Interviewer: How does a nanobody grip a site where exposed leucines sit among arginines, glutamines and threonines? That is the problem posed by this rhodanese domain-containing protein from Bacteroidota.

The target sequence: MNHNPSHHSNSPDITAAELHERLKAGEKLSIIDVREPIEFHTHNVGGENIPLGKLTQEPDELPFDEGEEIILICQAGLRSRTAQQILQQNGYTHTRNLKGGLLALRRLGG

The starting nanobody: QVQLVESGGGLVQAGGSLRLSCAASGSIANVKGIGWYRQAPGKQRELVAAIFRSGWIHYADSVKGRFTLSRDNAKNTVYLQMNSLKPEDTAVYYCNVEDYGDYWGQGTQVTVSS

Designer: It has to cover the greasy side chains while giving their polar neighbours partners. The binder's Tyr37 and Phe52 lie against the target's Leu78, its Glu98 pairs with Arg79, and its His58 and Asp61 hydrogen-bond to Gln85 and Gln89. Numbering is sequential along each chain, with no antibody scheme. All structures and outcomes here are computed, and nothing is measured.

Interviewer: Each round edits the parent, the best design so far. What does His58Lys do in CDR2?

Designer: It is predicted to impair binding severely. His58 rests on the target's Thr82 and Gln85, hydrogen-bonding to the latter, whereas the lysine variant has no reliable pose. A flexible cation may be a poor substitute for that compact ring.

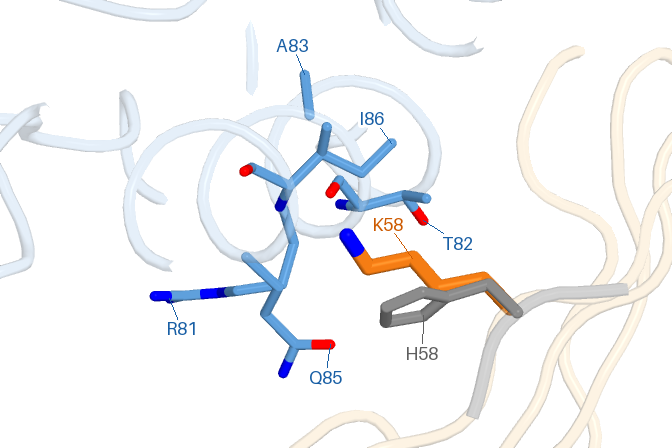
His58Lys is overlaid on the parent's pose near Thr82 and Gln85, with the old side chain gray, the new one orange and target residues blue. In every panel, a dashed line is a polar contact in that particular model; the discussion ignores those that don't recur across predictions.

Interviewer: What about Trp56Asn in CDR2 with Glu98Tyr in CDR3?

Designer: Predicted binding falls sharply. Trp56 covers the target's Thr56 and Thr82, while Glu98 binds Arg79 and the Leu78 backbone. The pair gives up a broad ring and a salt bridge, but with no trustworthy pose their costs can't be separated.

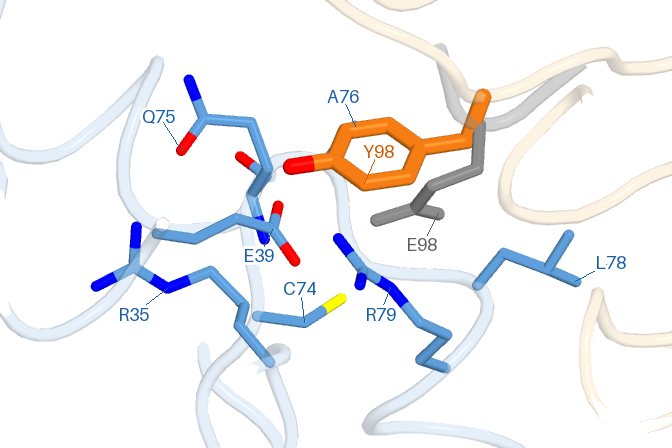
Glu98Tyr is overlaid on the parent's pose near the target's Leu78 and Arg79.

Interviewer: And Phe52Arg in CDR2 with Asp102Asn in CDR3?

Designer: The model expects a large loss of binding and can't place the variant convincingly. Phe52 nestles among the target's Leu52, Leu78, Arg79 and Thr82, while Asp102 only grazes Ala76 and Leu103. A positive charge among leucines and beside Arg79 is a plausible cause, though it isn't isolated.

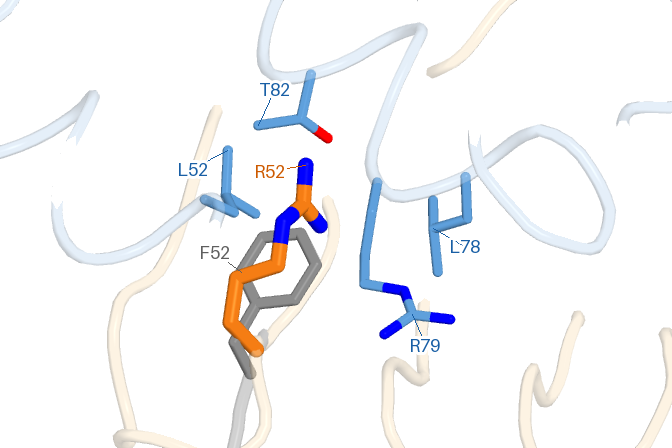
Phe52Arg is overlaid on the parent's pose among the target's Leu52, Leu78, Arg79 and Thr82.

Interviewer: Suppose His58Leu comes with Asp102Leu?

Designer: That is predicted to impair binding greatly, leaving no dependable pose. Leucine can't make His58's hydrogen bond to the target's Gln85, although the charge lost at binder position 102 could also matter.

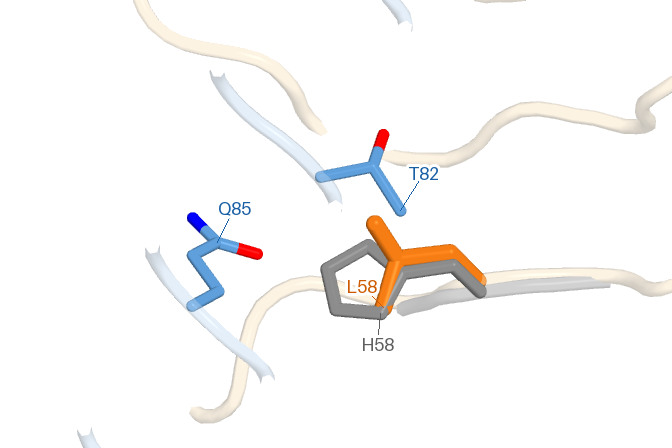
His58Leu is overlaid on the parent's pose beside the target's Thr82 and Gln85.

Interviewer: What happens with Ile34Val in CDR1?

Designer: It is predicted to improve binding, so Val34 enters the parent. The side chain is a methylene smaller, and both versions merely brush the target's Leu78. The contacts don't explain the gain.

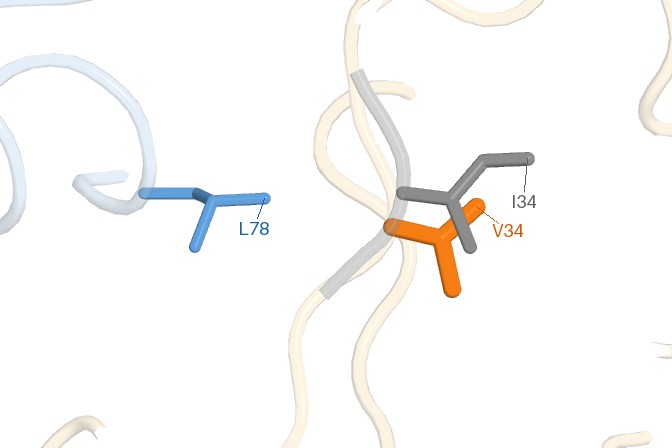
Ile34Val is shown with the target's Leu78.

Interviewer: Then Gly35Ser in CDR1 with His58Phe?

Designer: Modelled binding is much weaker, and the pose is uncertain. Serine adds bulk where Gly35 skims the target's Leu78, and phenylalanine keeps a ring but lacks the nitrogens for bonding to Gln85. Either could be responsible.

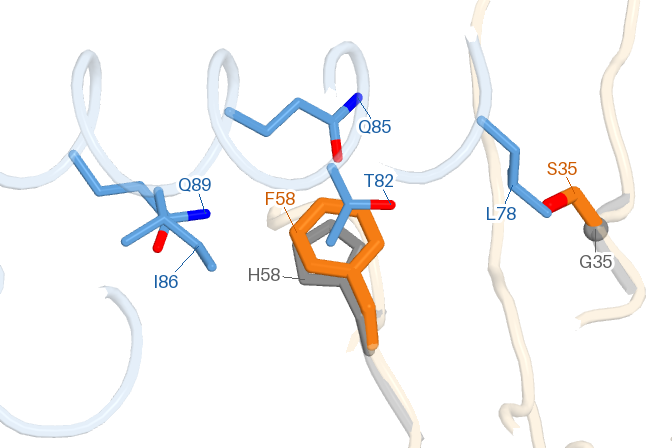
His58Phe and Gly35Ser are overlaid on the parent's pose near the target's Leu78, Thr82 and Gln85.

Interviewer: How do Ser54Asp and Trp56Leu fare, both in CDR2?

Designer: Together they are predicted to improve binding, and both carry forward. Trp56 lies on the target's Thr56 and Thr82, whereas Leu56 meets its Leu52, a natural hydrophobic match. Neither serine nor aspartate at binder position 54 holds a steady contact. The leucine pairing may help, but the credit belongs to both edits jointly.

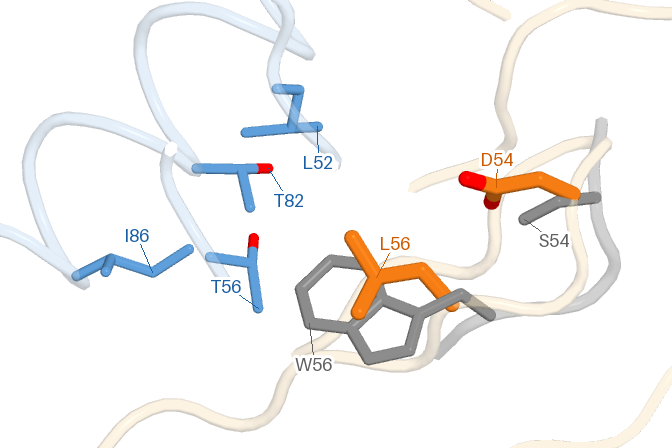
Trp56Leu and Ser54Asp are shown with the target's Leu52, Thr56 and Thr82.

Interviewer: What of Phe52Tyr with Glu98Ile?

Designer: They are predicted to impair binding heavily, and no credible pose emerges. Tyrosine brings a hydroxyl into Phe52's largely nonpolar surroundings. Isoleucine can reproduce neither Glu98's salt bridge nor its bonds to the target backbone, now at Leu78 and Arg79. The tyrosine's own effect is unknown.

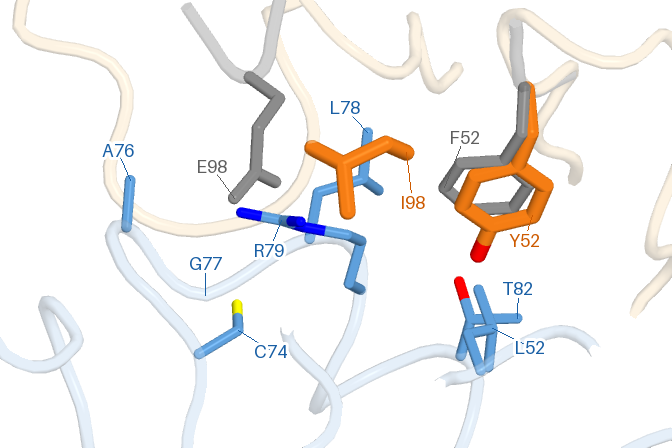
Glu98Ile and Phe52Tyr are overlaid on the parent's pose near the target's Leu52, Leu78 and Arg79.

Interviewer: And Phe52Val with Asn96Thr in CDR3?

Designer: Expected binding drops steeply, again without a secure pose. Valine probably can't span the target's Leu52, Leu78, Arg79 and Thr82 as the ring does. Asn96 has only a glancing contact with Leu78, but its replacement may contribute.

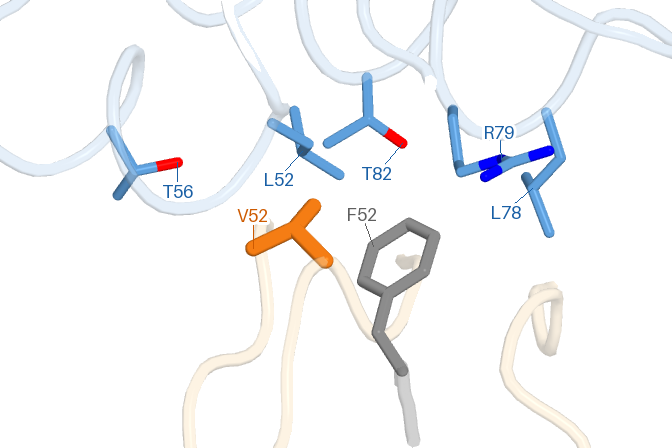
Phe52Val is overlaid on the parent's pose near the target's Leu52, Leu78 and Thr82.

Interviewer: What does His58Asn do alone?

Designer: It is predicted to impair binding badly. Like histidine, asparagine touches the target's Thr82 and hydrogen-bonds to Gln85. However, the binder's framework Leu47 shifts toward Leu78, losing Thr82 and Gln85, including its backbone bond to that glutamine. I infer that histidine's shape helps seat the framework, so the hydrogen bond alone is not enough.

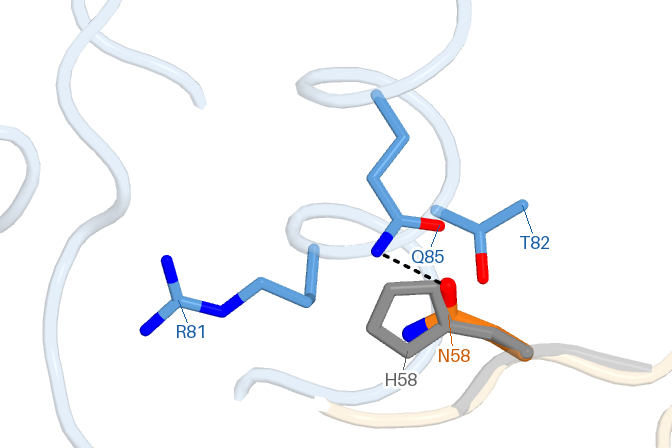
His58Asn is shown near the target's Arg81, Thr82 and Gln85, with the parent laid onto the new pose.

Interviewer: And its neighbour, Tyr59Pro?

Designer: The prediction is weaker binding. Tyr59 lightly touches the target's Gln85 and Gln89, and proline keeps only the touch on Gln89. Farther off, Glu98 loses its bond to the Leu78 backbone. Proline's constrained backbone may alter how the binder sits.

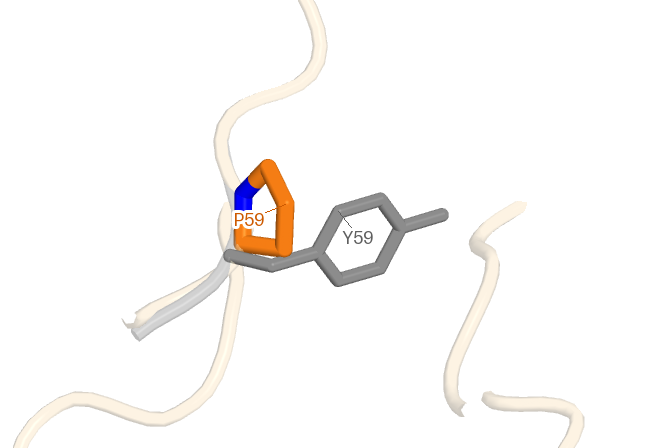
Tyr59Pro is shown with no target residue close enough to draw.

Interviewer: How about Ala50Ser with His58Tyr, both in CDR2?

Designer: The pair is predicted to impair binding. Ala50 hardly reaches the target, while serine hydrogen-bonds to Thr82. Tyr58 spreads over Thr82, Gln85 and Ile86, and Glu98 picks up Ala76. Yet Gln85 loses its hydrogen bonds to both binder position 58 and the Leu47 backbone, which may outweigh the new contacts.

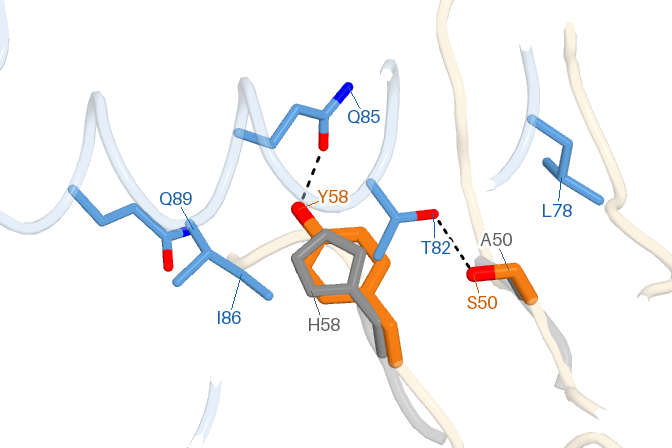
His58Tyr and Ala50Ser are shown with the target's Thr82, Gln85 and Ile86.

Interviewer: What follows from Gly33Tyr in CDR1?

Designer: A large loss in predicted binding, with no settled pose. Gly33 just grazes the target's Leu78. There may be no room for a ring, or the loop may need glycine's backbone freedom.

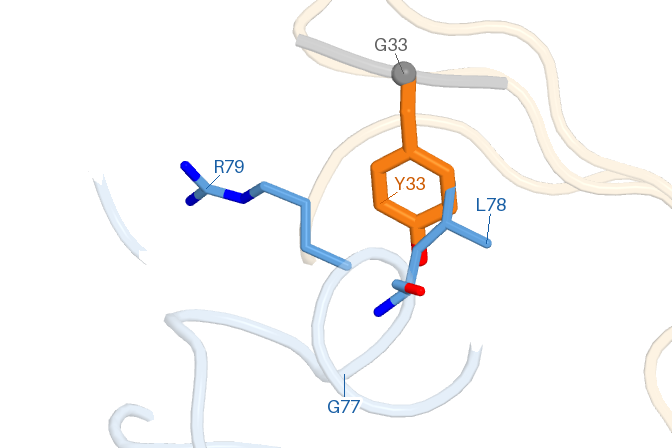
Gly33Tyr is overlaid on the parent's pose near the target's Gly77, Leu78 and Arg79.

Interviewer: And Leu56Gln?

Designer: This edit is predicted to impair binding. Glutamine rests on the target's Thr56 and gives up leucine's contact with Leu52. That supports the inference that a nonpolar partner suits the target's Leu52.

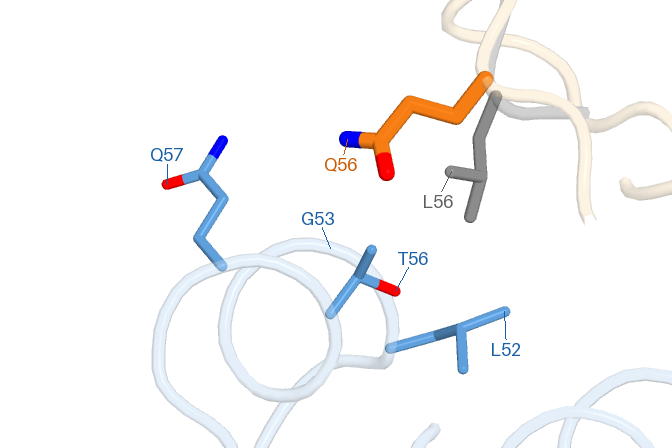
Leu56Gln is shown with the target's Leu52 and Thr56.

Interviewer: What about Tyr100Asp in CDR3?

Designer: It is predicted to improve binding greatly and joins the parent. Tyr100 has no lasting target contact, while Asp100 hydrogen-bonds through its backbone to Gln75. Glu98 also gains a bond to the Gln75 backbone, and both Glu98 and Asp102 settle against Ala76. The aspartate's charge has no direct partner, so the benefit may come from CDR3 fitting more closely along this target loop.

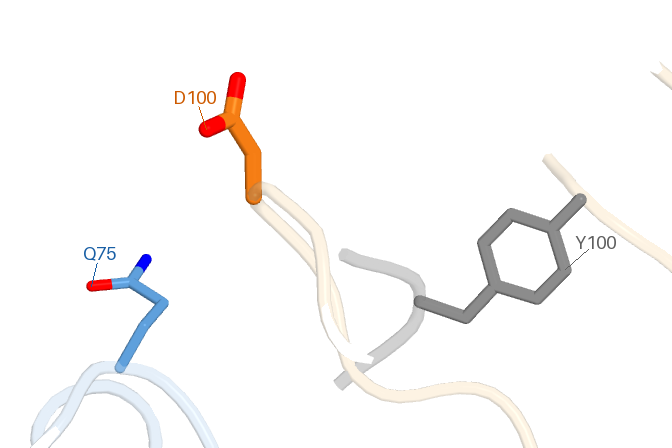
Tyr100Asp is shown beside the target's Gln75, with the parent laid onto the new pose.

Interviewer: Then Lys32Tyr in CDR1 with Asp100Tyr?

Designer: Computed binding declines. Tyr32 lies against the target's Glu39 and Arg79, as lysine does. Restoring Tyr100 removes that residue's backbone bond to Gln75, and Asp102 leaves Ala76. The reversal could account for the decline, so the effect of Tyr32 remains open.

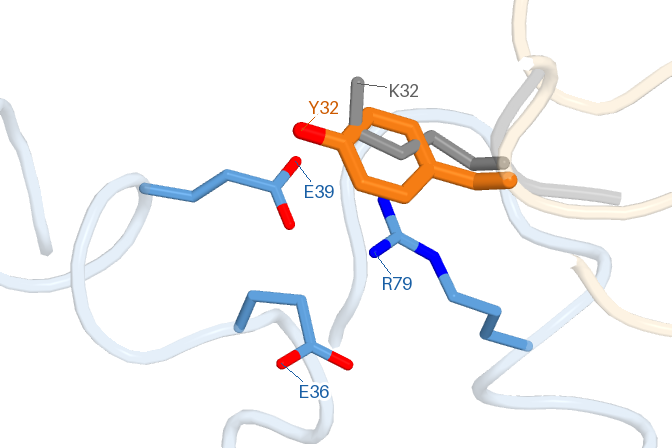
Lys32Tyr is shown with the target's Glu36, Glu39 and Arg79.

Interviewer: And Glu98Leu?

Designer: It is predicted to impair binding drastically, and the variant can't be placed with confidence. Glu98 bonds to the target backbone at Gln75, Leu78 and Arg79 and forms the Arg79 salt bridge. Leucine offers only packing. This lone edit points to the carboxylate, consistent with the losses when tyrosine or isoleucine sits there.

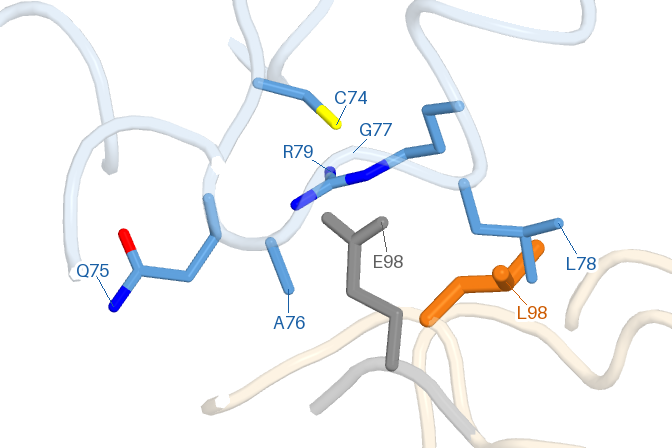
Glu98Leu is overlaid on the parent's pose near the target's Gln75, Leu78 and Arg79.

Interviewer: Which design comes out best overall?

Designer: The one carrying Ile34Val, Ser54Asp, Trp56Leu and Tyr100Asp. It is predicted to bind far better than the start, with a confidently modelled interface.

Its sequence: QVQLVESGGGLVQAGGSLRLSCAASGSIANVKGVGWYRQAPGKQRELVAAIFRDGLIHYADSVKGRFTLSRDNAKNTVYLQMNSLKPEDTAVYYCNVEDDGDYWGQGTQVTVSS

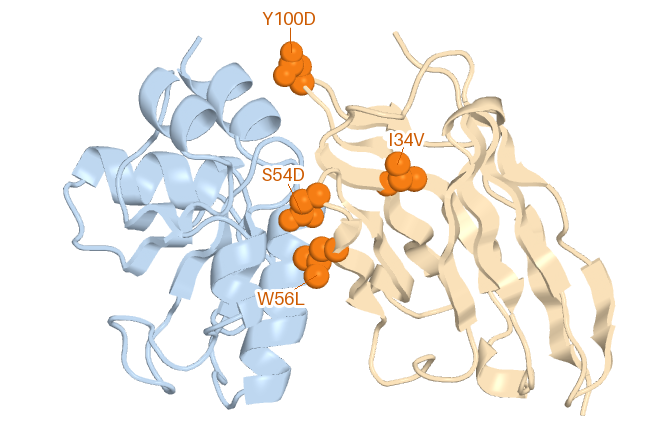
The whole final complex has the target in pale blue, the binder in pale orange and the side chains that differ from the start as orange spheres.

Interviewer: So what does this target want from a binder?

Designer: The predictions favor glutamate at binder position 98 for the target's Arg79 and nearby backbone, with aspartate at 100 as CDR3 follows Gln75 and Ala76. They favor histidine at 58, which shares Gln85 with the Leu47 backbone while Asp61 meets Gln89. The target's Leu52 and Leu78 suit a nonpolar cover from the binder's Phe52, Leu56 and Tyr37, though Phe52 is only ever replaced in paired edits and Tyr37 never. Valine is preferred to isoleucine at 34, for unclear reasons.

The predictions argue against bulk at 33, proline at 59, glutamine at 56, a hydrophobic residue at 98, and trading the hydrogen bonds to Gln85 for broader packing.